Swapping residues in a minibinder against a bacterial cupin

The target is a bacterial quercetin dioxygenase-like cupin family protein: MRPNQYGMLQSTLVAMTLLAVPAVGQAQTIVKYNAIVAKPGPAATFTGRVTVRRLTSATPPGQAGTALVTFAPGARSNWHTHPAGQTLHVMRGCGWTQEWGGPVALICRGDTVYVKPGVRHWHGSTTTTGMSHLAISETLDGKNVNWLEPVTDTQFKGPRR

The starting minibinder has 91 residues: SSPYDLMLSDEELERAERILRRRLMRALRRSGIRVSARSVDDFPFRDFYRLLGDPERASRLFQRALEDAKDEYLRRYGGGRARDAFAIFEI

Predicted complex (target, then binder):
């Protein structure tokens, strides 16, 4: 009798019983930077070259959404309000921000801006420098933001000297 | 839910912007303003605010157009992910 030569095939079949375990049991969700696709900021709500990376969304019971927004020199948001306010944290470069009726302020890497609910404001780069900031905004009654008009080139000026 | 649910493809963003442009052009026409753009793709968003001239009125019409564009997008393209197509406007 010849020895059974199919033992190698039987071992191969046994080795195919392992399946990928789903991510069940992870305590947290990690969003890798390289998995985030940057999208152009809409021309309806931004002037100049802007990119947006959505980081997290409001996921009830939490209401906060977060994004990383990058402005090329000369770029800025329209005037707008947030019904639950907005926090900006500057990650890179320098930019400008202004509340309606107030002065333009310089903000640079490490600075944090808080804008109260309903206050009209804008933010962006300077004429000569780019800027990136984290944006934290909350959804209140299904609303996150109310957009107003573009910031004109006349309005887009640095702090008075 | 996954944060990746908020990521728009380039195609999804283009669809959303085209719907919004069409609705803004319609709002201008209903306001008695002639819109000279030959197609939706030729309409500059900044013209909406410029042609209306009243920022608060323009904002109310813009927000209405945005809400209607979200509803139209959902009707056309359906699904749970479709409701996030306009998330880029909510930052």
């Amino acid at each position: 009798m010849r020895p059974n030569q199919y033992g190698m095939l039987q071992s191969t079949l046994v080795a195919m019983t392992l399946l990928a375990v789903p991510a069940v049991g992870q305590a947290q969700t990690i969003v890798k930077y390289n998995a985030i696709v940057a999208k152009p900021g809409p021309a309806a709500t931004f002037t100049g070259r802007v990119t947006v990376r959505r980081l997290t969304s409001a996921t009830p019971p939490g209401q906060a959404g977060t994004a990383l927004v990058t402005f090329a020199p000369g770029a800025r948001s329209n005037w707008h309000t947030h019904p639950a306010g907005q926090t900006l944290h500057v990650m890179r470069g320098c930019g400008w921000t202004q509340e309606w009726g107030g002065p333009v302020a310089l903000i640079c890497r490490g600075d944090t801006v808080y804008v109260k609910p309903g206050v009209r404001h804008w933010h962006g780069s300077t004429t000569t420098t780019g800027m990136s900031h984290l944006a934290i905004s909350e959804t209140l009654d299904g609303k996150n933001v109310n957009w107003l008009e573009p910031v004109t080139d006349t309005q887009f000026k640095g702090p008075r000297r | 839910s996954s944060p990746y649910d908020l990521m728009l493809s380039d195609e999804e963003l283009e669809r959303a912007e085209r719907i919004l442009r069409r609705r803004l052009m319609r709002a201008l026409r209903r306001s008695g303003i002639r819109v000279s753009a030959r197609s939706v793709d030729d309409f500059p968003f900044r013209d909406f605010y410029r042609l209306l001239g009243d920022p608060e009125r323009a904002s109310r019409l813009f927000q209405r157009a945005l809400e209607d564009a979200k509803d139209e997008y959902l009707r056309r393209y359906g699904g749970g992910r479709a409701r996030d197509a306009f998330a880029i406007f909510e930052i």

The site combines strands and loops, chiefly target K39 to R54 and target K143 to P150. It offers prolines, alanines and aromatic rings for packing, along with exposed backbone for hydrogen bonds. All structures and binding effects here are computed, not measured. Each mutant is compared with the template, the best design so far, and swaps always name binder residues.

1. M7E changes a loop methionine that only grazes target A35 and V37. Under this swap, predicted binding is better, and the mutant becomes the template. The glutamate makes the same faint contacts. Elsewhere, binder F89 gains packing against target T45, while some polar contacts move or disappear. Glutamate may suit an exposed position, but the contacts give no clear explanation.

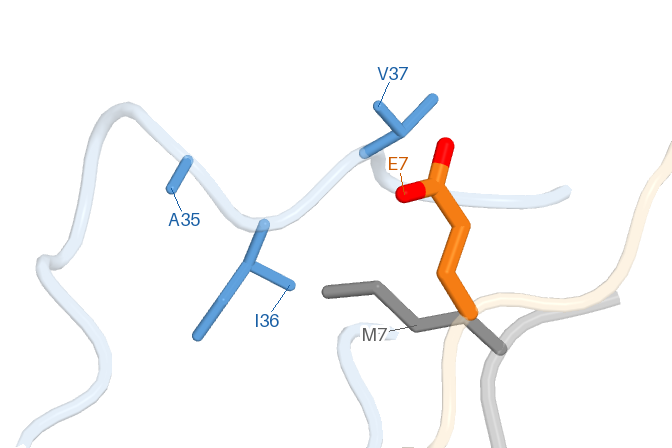
M7E is shown with the old side chain gray, the new one orange, and target A35, I36 and V37 blue. In every panel, a dashed line is a polar contact in that particular model; the discussion ignores those that don't recur across predictions.

2. P3Y replaces a loop proline whose backbone, in this template, hydrogen-bonds to that of target S57. Grafting it onto the template loosens the predicted grip, so P3 stays. The tyrosine lies against target T29 instead, and binder L6 leaves target L55, T56 and S57. Proline's rigidity may help position this loop.

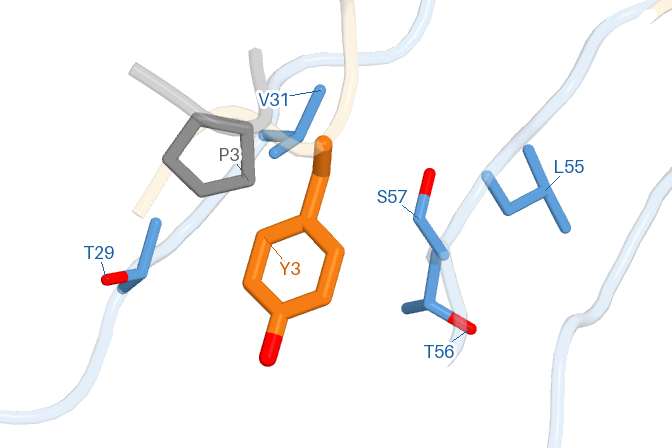
P3Y is shown with target T29, V31 and L55 to S57, the old binder overlaid on the new pose.

3. Let's talk about I88P+I91V. Binder I88, in helix 4, rests on target P42, V52 and R54; terminal I91 touches target F46 and V52 and hydrogen-bonds through its backbone to target H82 and Q86. The pair greatly helps predicted binding and joins M7E in the template. P88 meets target K39, P42 and V52, and V91 meets target F46 and A67. The binder repositions, bringing its Y4 to target R92 and its L8 to target A38 and P40, while its L6 loses contacts. Smaller side chains may allow a better overall fit, though neither swap can be credited alone.

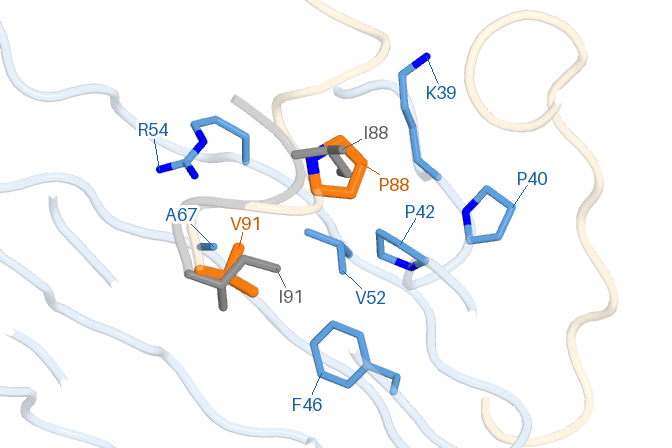
I88P+I91V is shown with target K39, P40, P42, F46, V52, R54 and A67.

4. F89A removes a helix 4 ring that sits against target P42 and T45, at a position whose backbone bonds to target W147. This mutant shows far poorer predicted binding and is set aside. Alanine only brushes target S137, N144 and V145, and the binder shifts, pulling its L8 off target A38 and P40. The ring probably anchors this end of the binder.

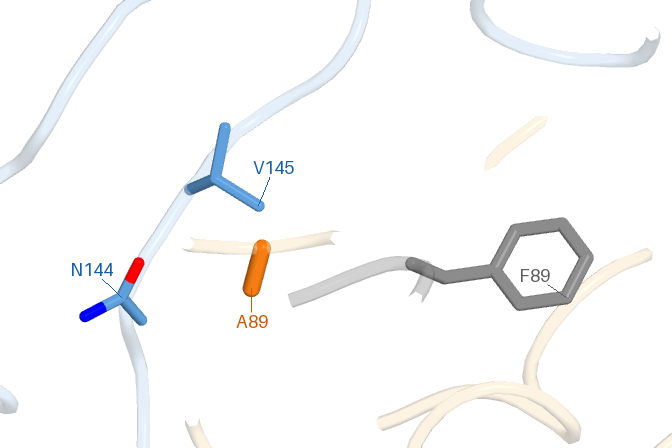
F89A is shown with target N144 and V145, the old binder overlaid on the new pose.

5. Y4L+L20M changes a loop tyrosine touching target T70, A72, R92, G130 and M131, and a helix 1 leucine grazing target A44. Under these swaps, modelled binding is much worse, and the template stands. Neither new residue holds a steady contact, and the binder moves. It is tempting to blame the lost tyrosine packing, but L20M could instead disturb helix 1; this mutant cannot separate them.

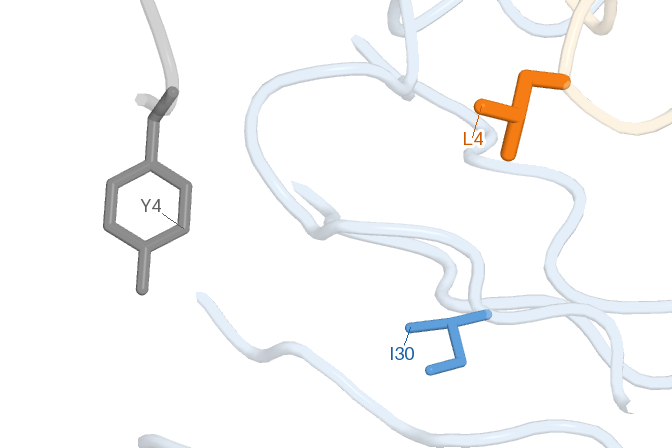
Y4L is shown with target I30, the old binder overlaid on the new pose.

6. E17N+F45Y alters residues facing one target loop. Binder E17, in helix 1, touches target P42 and A43 and bonds to the backbone of target A43 and A44; binder F45, in helix 2, covers those alanines. Adding the pair greatly loosens the predicted grip, so neither is kept. Y45 preserves the packing, but N17 merely skims target P42. Asparagine is probably too short to reach the backbone, though the tyrosine hydroxyl may also carry a cost.

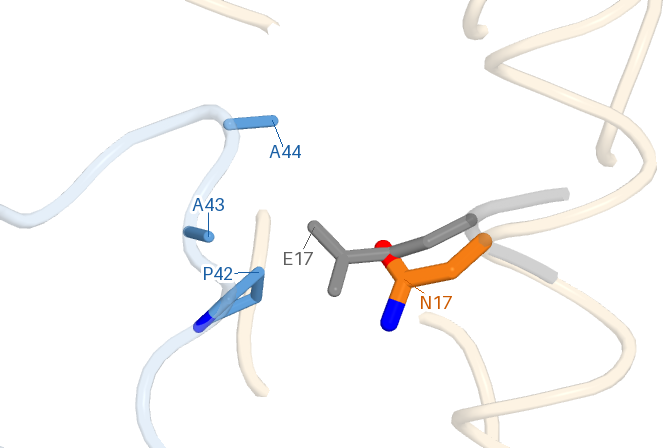
E17N is shown with target P42, A43 and A44.

7. Consider E90W, at a loop position whose backbone bonds to target R54 and N144. It badly hurts predicted binding and is dropped. Tryptophan keeps those bonds and adds packing against target V145, yet the binder shifts and its Y4 and L8 lose contacts. Added bulk, or the loss of negative charge near target R54, may be responsible. A local gain can come with distant losses.

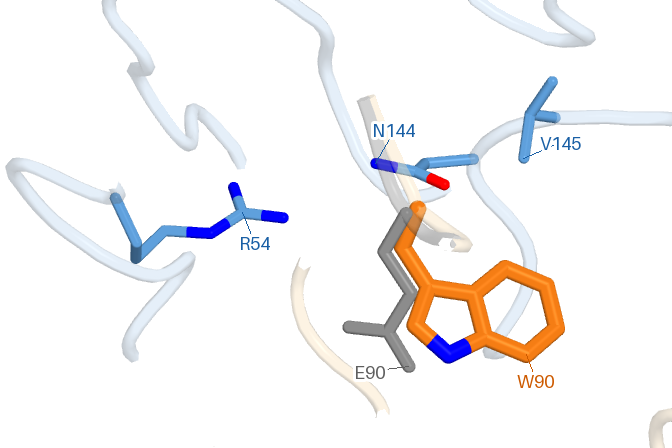
E90W is shown with target R54, N144 and V145.

8. E90K reverses the charge of that same glutamate beside target R54 and N144. The mutant shows far poorer computed binding, and E90 stays. The binder cannot be placed reliably, so there are no new contacts to read. Together with E90W, this suggests that an acidic side chain suits the neighborhood of target R54, even though the hydrogen bonds use the binder's backbone.

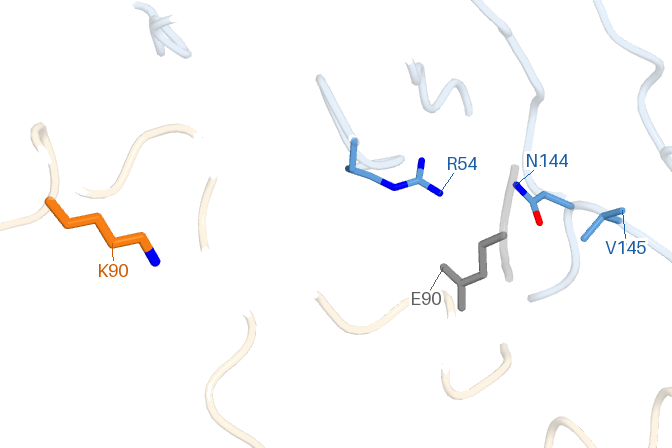
E90K is shown with target R54, N144 and V145, the mutant overlaid on the template's pose.

9. Y4R replaces the tyrosine lying against target T70, A72, R92, G130 and M131. Under this swap, predicted binding is essentially unaffected, and the template keeps Y4. Arginine finds no lasting partner, while the backbone of binder V91 gains a bond to target Q86. The tyrosine's packing thus appears dispensable, and its loss alone is unlikely to explain Y4L+L20M.

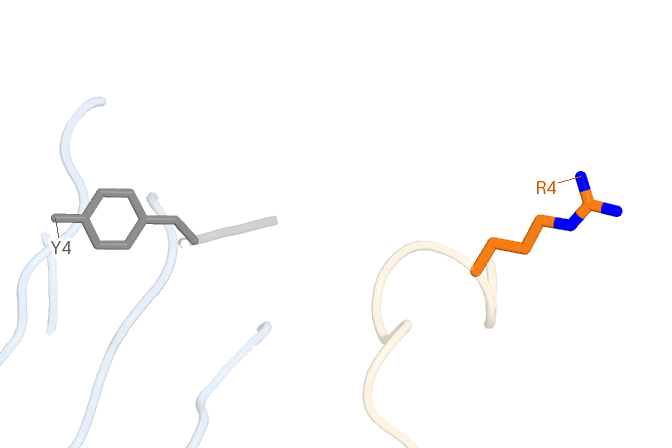
Y4R is shown with the old binder overlaid on the new pose and no target residue near enough to draw.

10. S59Y+V91L enlarges a helix 3 serine that bonds to the backbone of target W147 and touches target L148, plus the valine against target F46 and A67. Grafting both onto the template sharply weakens the predicted grip, and neither is retained. No dependable binding geometry emerges. Crowding at either position is plausible, as is loss of the serine's hydrogen bond.

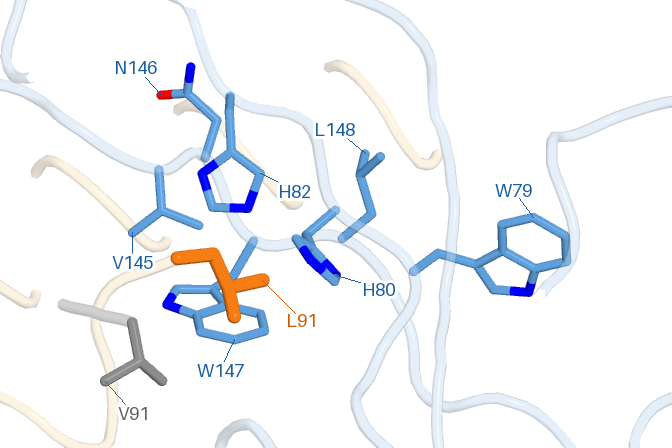
V91L is shown with target W79, H80, H82 and V145 to L148, the mutant overlaid on the template's pose.

11. Take Y49F+P88F. Binder Y49, in helix 2, lies along target L148, E149 and P150 and bonds to that leucine's backbone; binder P88 touches target K39, P42 and V52. The pair severely hurts predicted binding and is discarded. F49 keeps the packing but lacks the hydroxyl for the bond, while F88 additionally reaches target R54 and the binder shifts. The missing bond, renewed bulk at position 88, or both could explain the result.

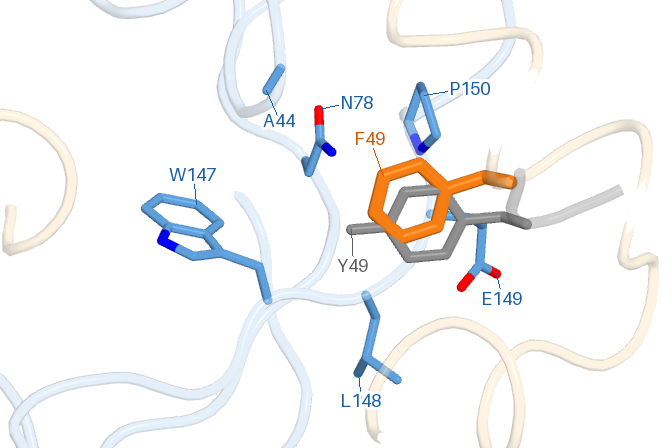
Y49F is shown with target A44, N78 and W147 to P150.

12. D5F+L13R changes a loop aspartate whose backbone bonds to target R49, and a helix 1 leucine resting on target P40 and P42. This mutant shows much poorer modelled binding, leaving the template unchanged. In the altered pose, F5 meets target R54 and R13 scarcely reaches target P40. Those nonpolar prolines probably suit leucine better than arginine, although D5F may contribute.

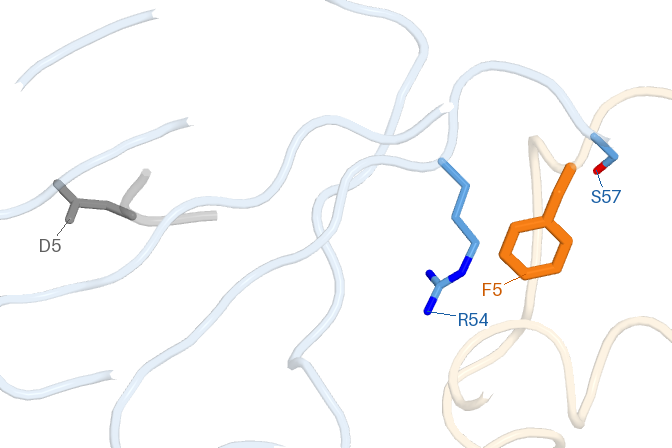
D5F is shown with target R54 and S57, the old binder overlaid on the new pose.

13. D10G removes a loop side chain that forms a salt bridge with target K39 and touches target P40. Under this swap, predicted binding is far worse, so D10 stays. Glycine makes no stable contact, and binder Y4 loses target R92. The charge pair likely matters, and glycine's flexibility may also unsettle the loop.

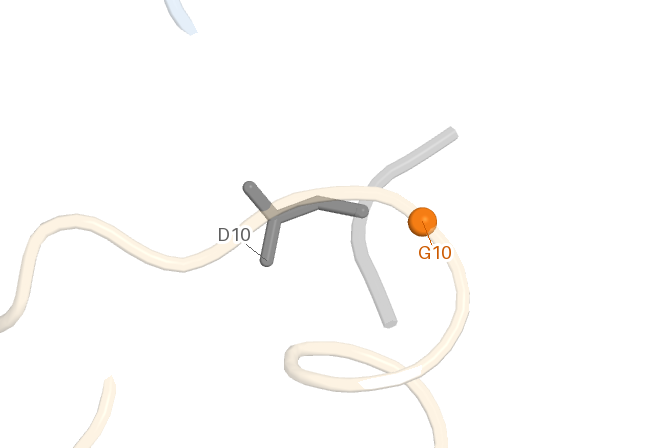
D10G is shown with the old binder overlaid on the new pose and no target residue near enough to draw.

14. D5E+F89W lengthens the aspartate bonded to target R49 and enlarges the phenylalanine contacting target P42, T45 and W147. Grafting these on loosens the predicted grip, and the template stands. W89 keeps its predecessor's contacts and adds target A44, but E5 loses the backbone bond, and binder E17 loses packing against target A43. The larger ring may crowd binder E17, or the cost may lie with D5E.

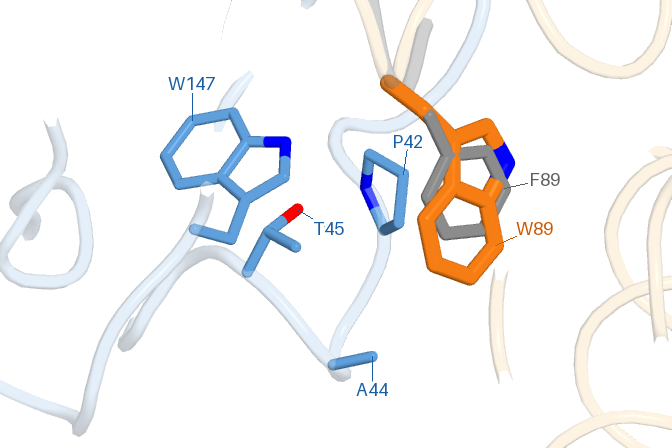
F89W is shown with target P42, A44, T45 and W147.

15. Let's look at P55D, where a helix 3 proline lightly touches target R120, L148 and E149. It greatly hurts predicted binding and is not kept. The aspartate sits near negatively charged target E149; binder E56 loses its salt bridge to target R120, and binder Q63 its bond to target V145. Charge repulsion is the likely cause, so even a lightly engaged position deserves a look at its neighbors.

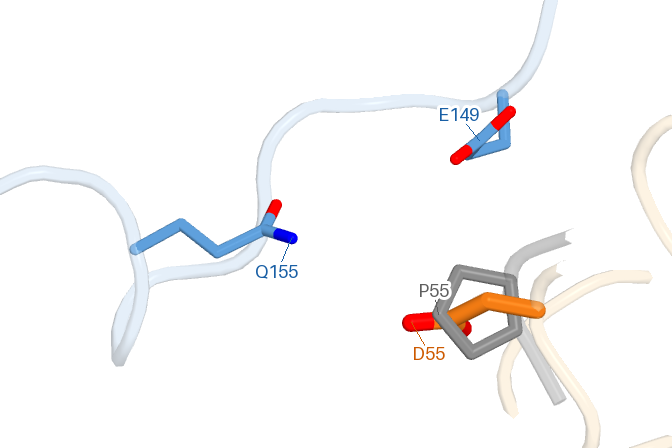
P55D is shown with target E149 and Q155, the old binder overlaid on the new pose.

The best design is M7E+I88P+I91V, predicted to bind far better than the start: SSPYDLELSDEELERAERILRRRLMRALRRSGIRVSARSVDDFPFRDFYRLLGDPERASRLFQRALEDAKDEYLRRYGGGRARDAFAPFEV

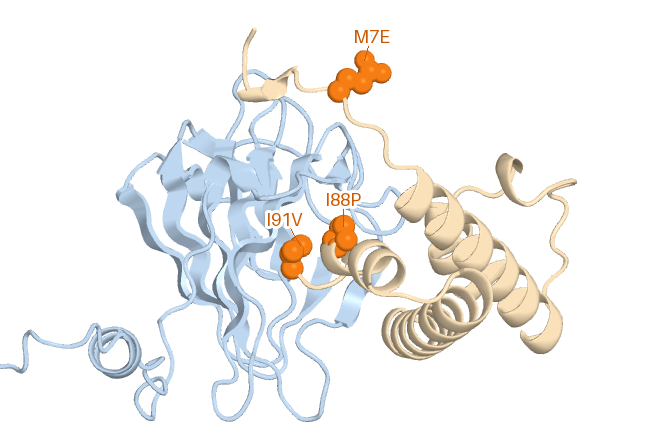
The final complex shows the target in pale blue and the binder in pale orange, with the M7E, I88P and I91V side chains as orange spheres.

The predictions favor a binder with an aromatic anchor, F89, against target P42 and T45, flanked by compact nonpolar P88 and V91, which are supported as a pair. They also favor acidic residues at binder position 10, facing target K39, at 90, near target R54, and, for less clear reasons, at 7.

Paired swaps give more tentative support to nonpolar binder L13 over the target's prolines, and to binder E17, Y49 and S59, whose side chains reach target backbone with hydrogen bonds. Binder position 4 tolerates arginine despite losing its packing. The predictions argue against stripping the side chain from binder position 10 or 89, tyrosine at 3, tryptophan or lysine at 90, and negative charge beside target E149, and they suggest caution with extra bulk anywhere from binder position 88 to 91.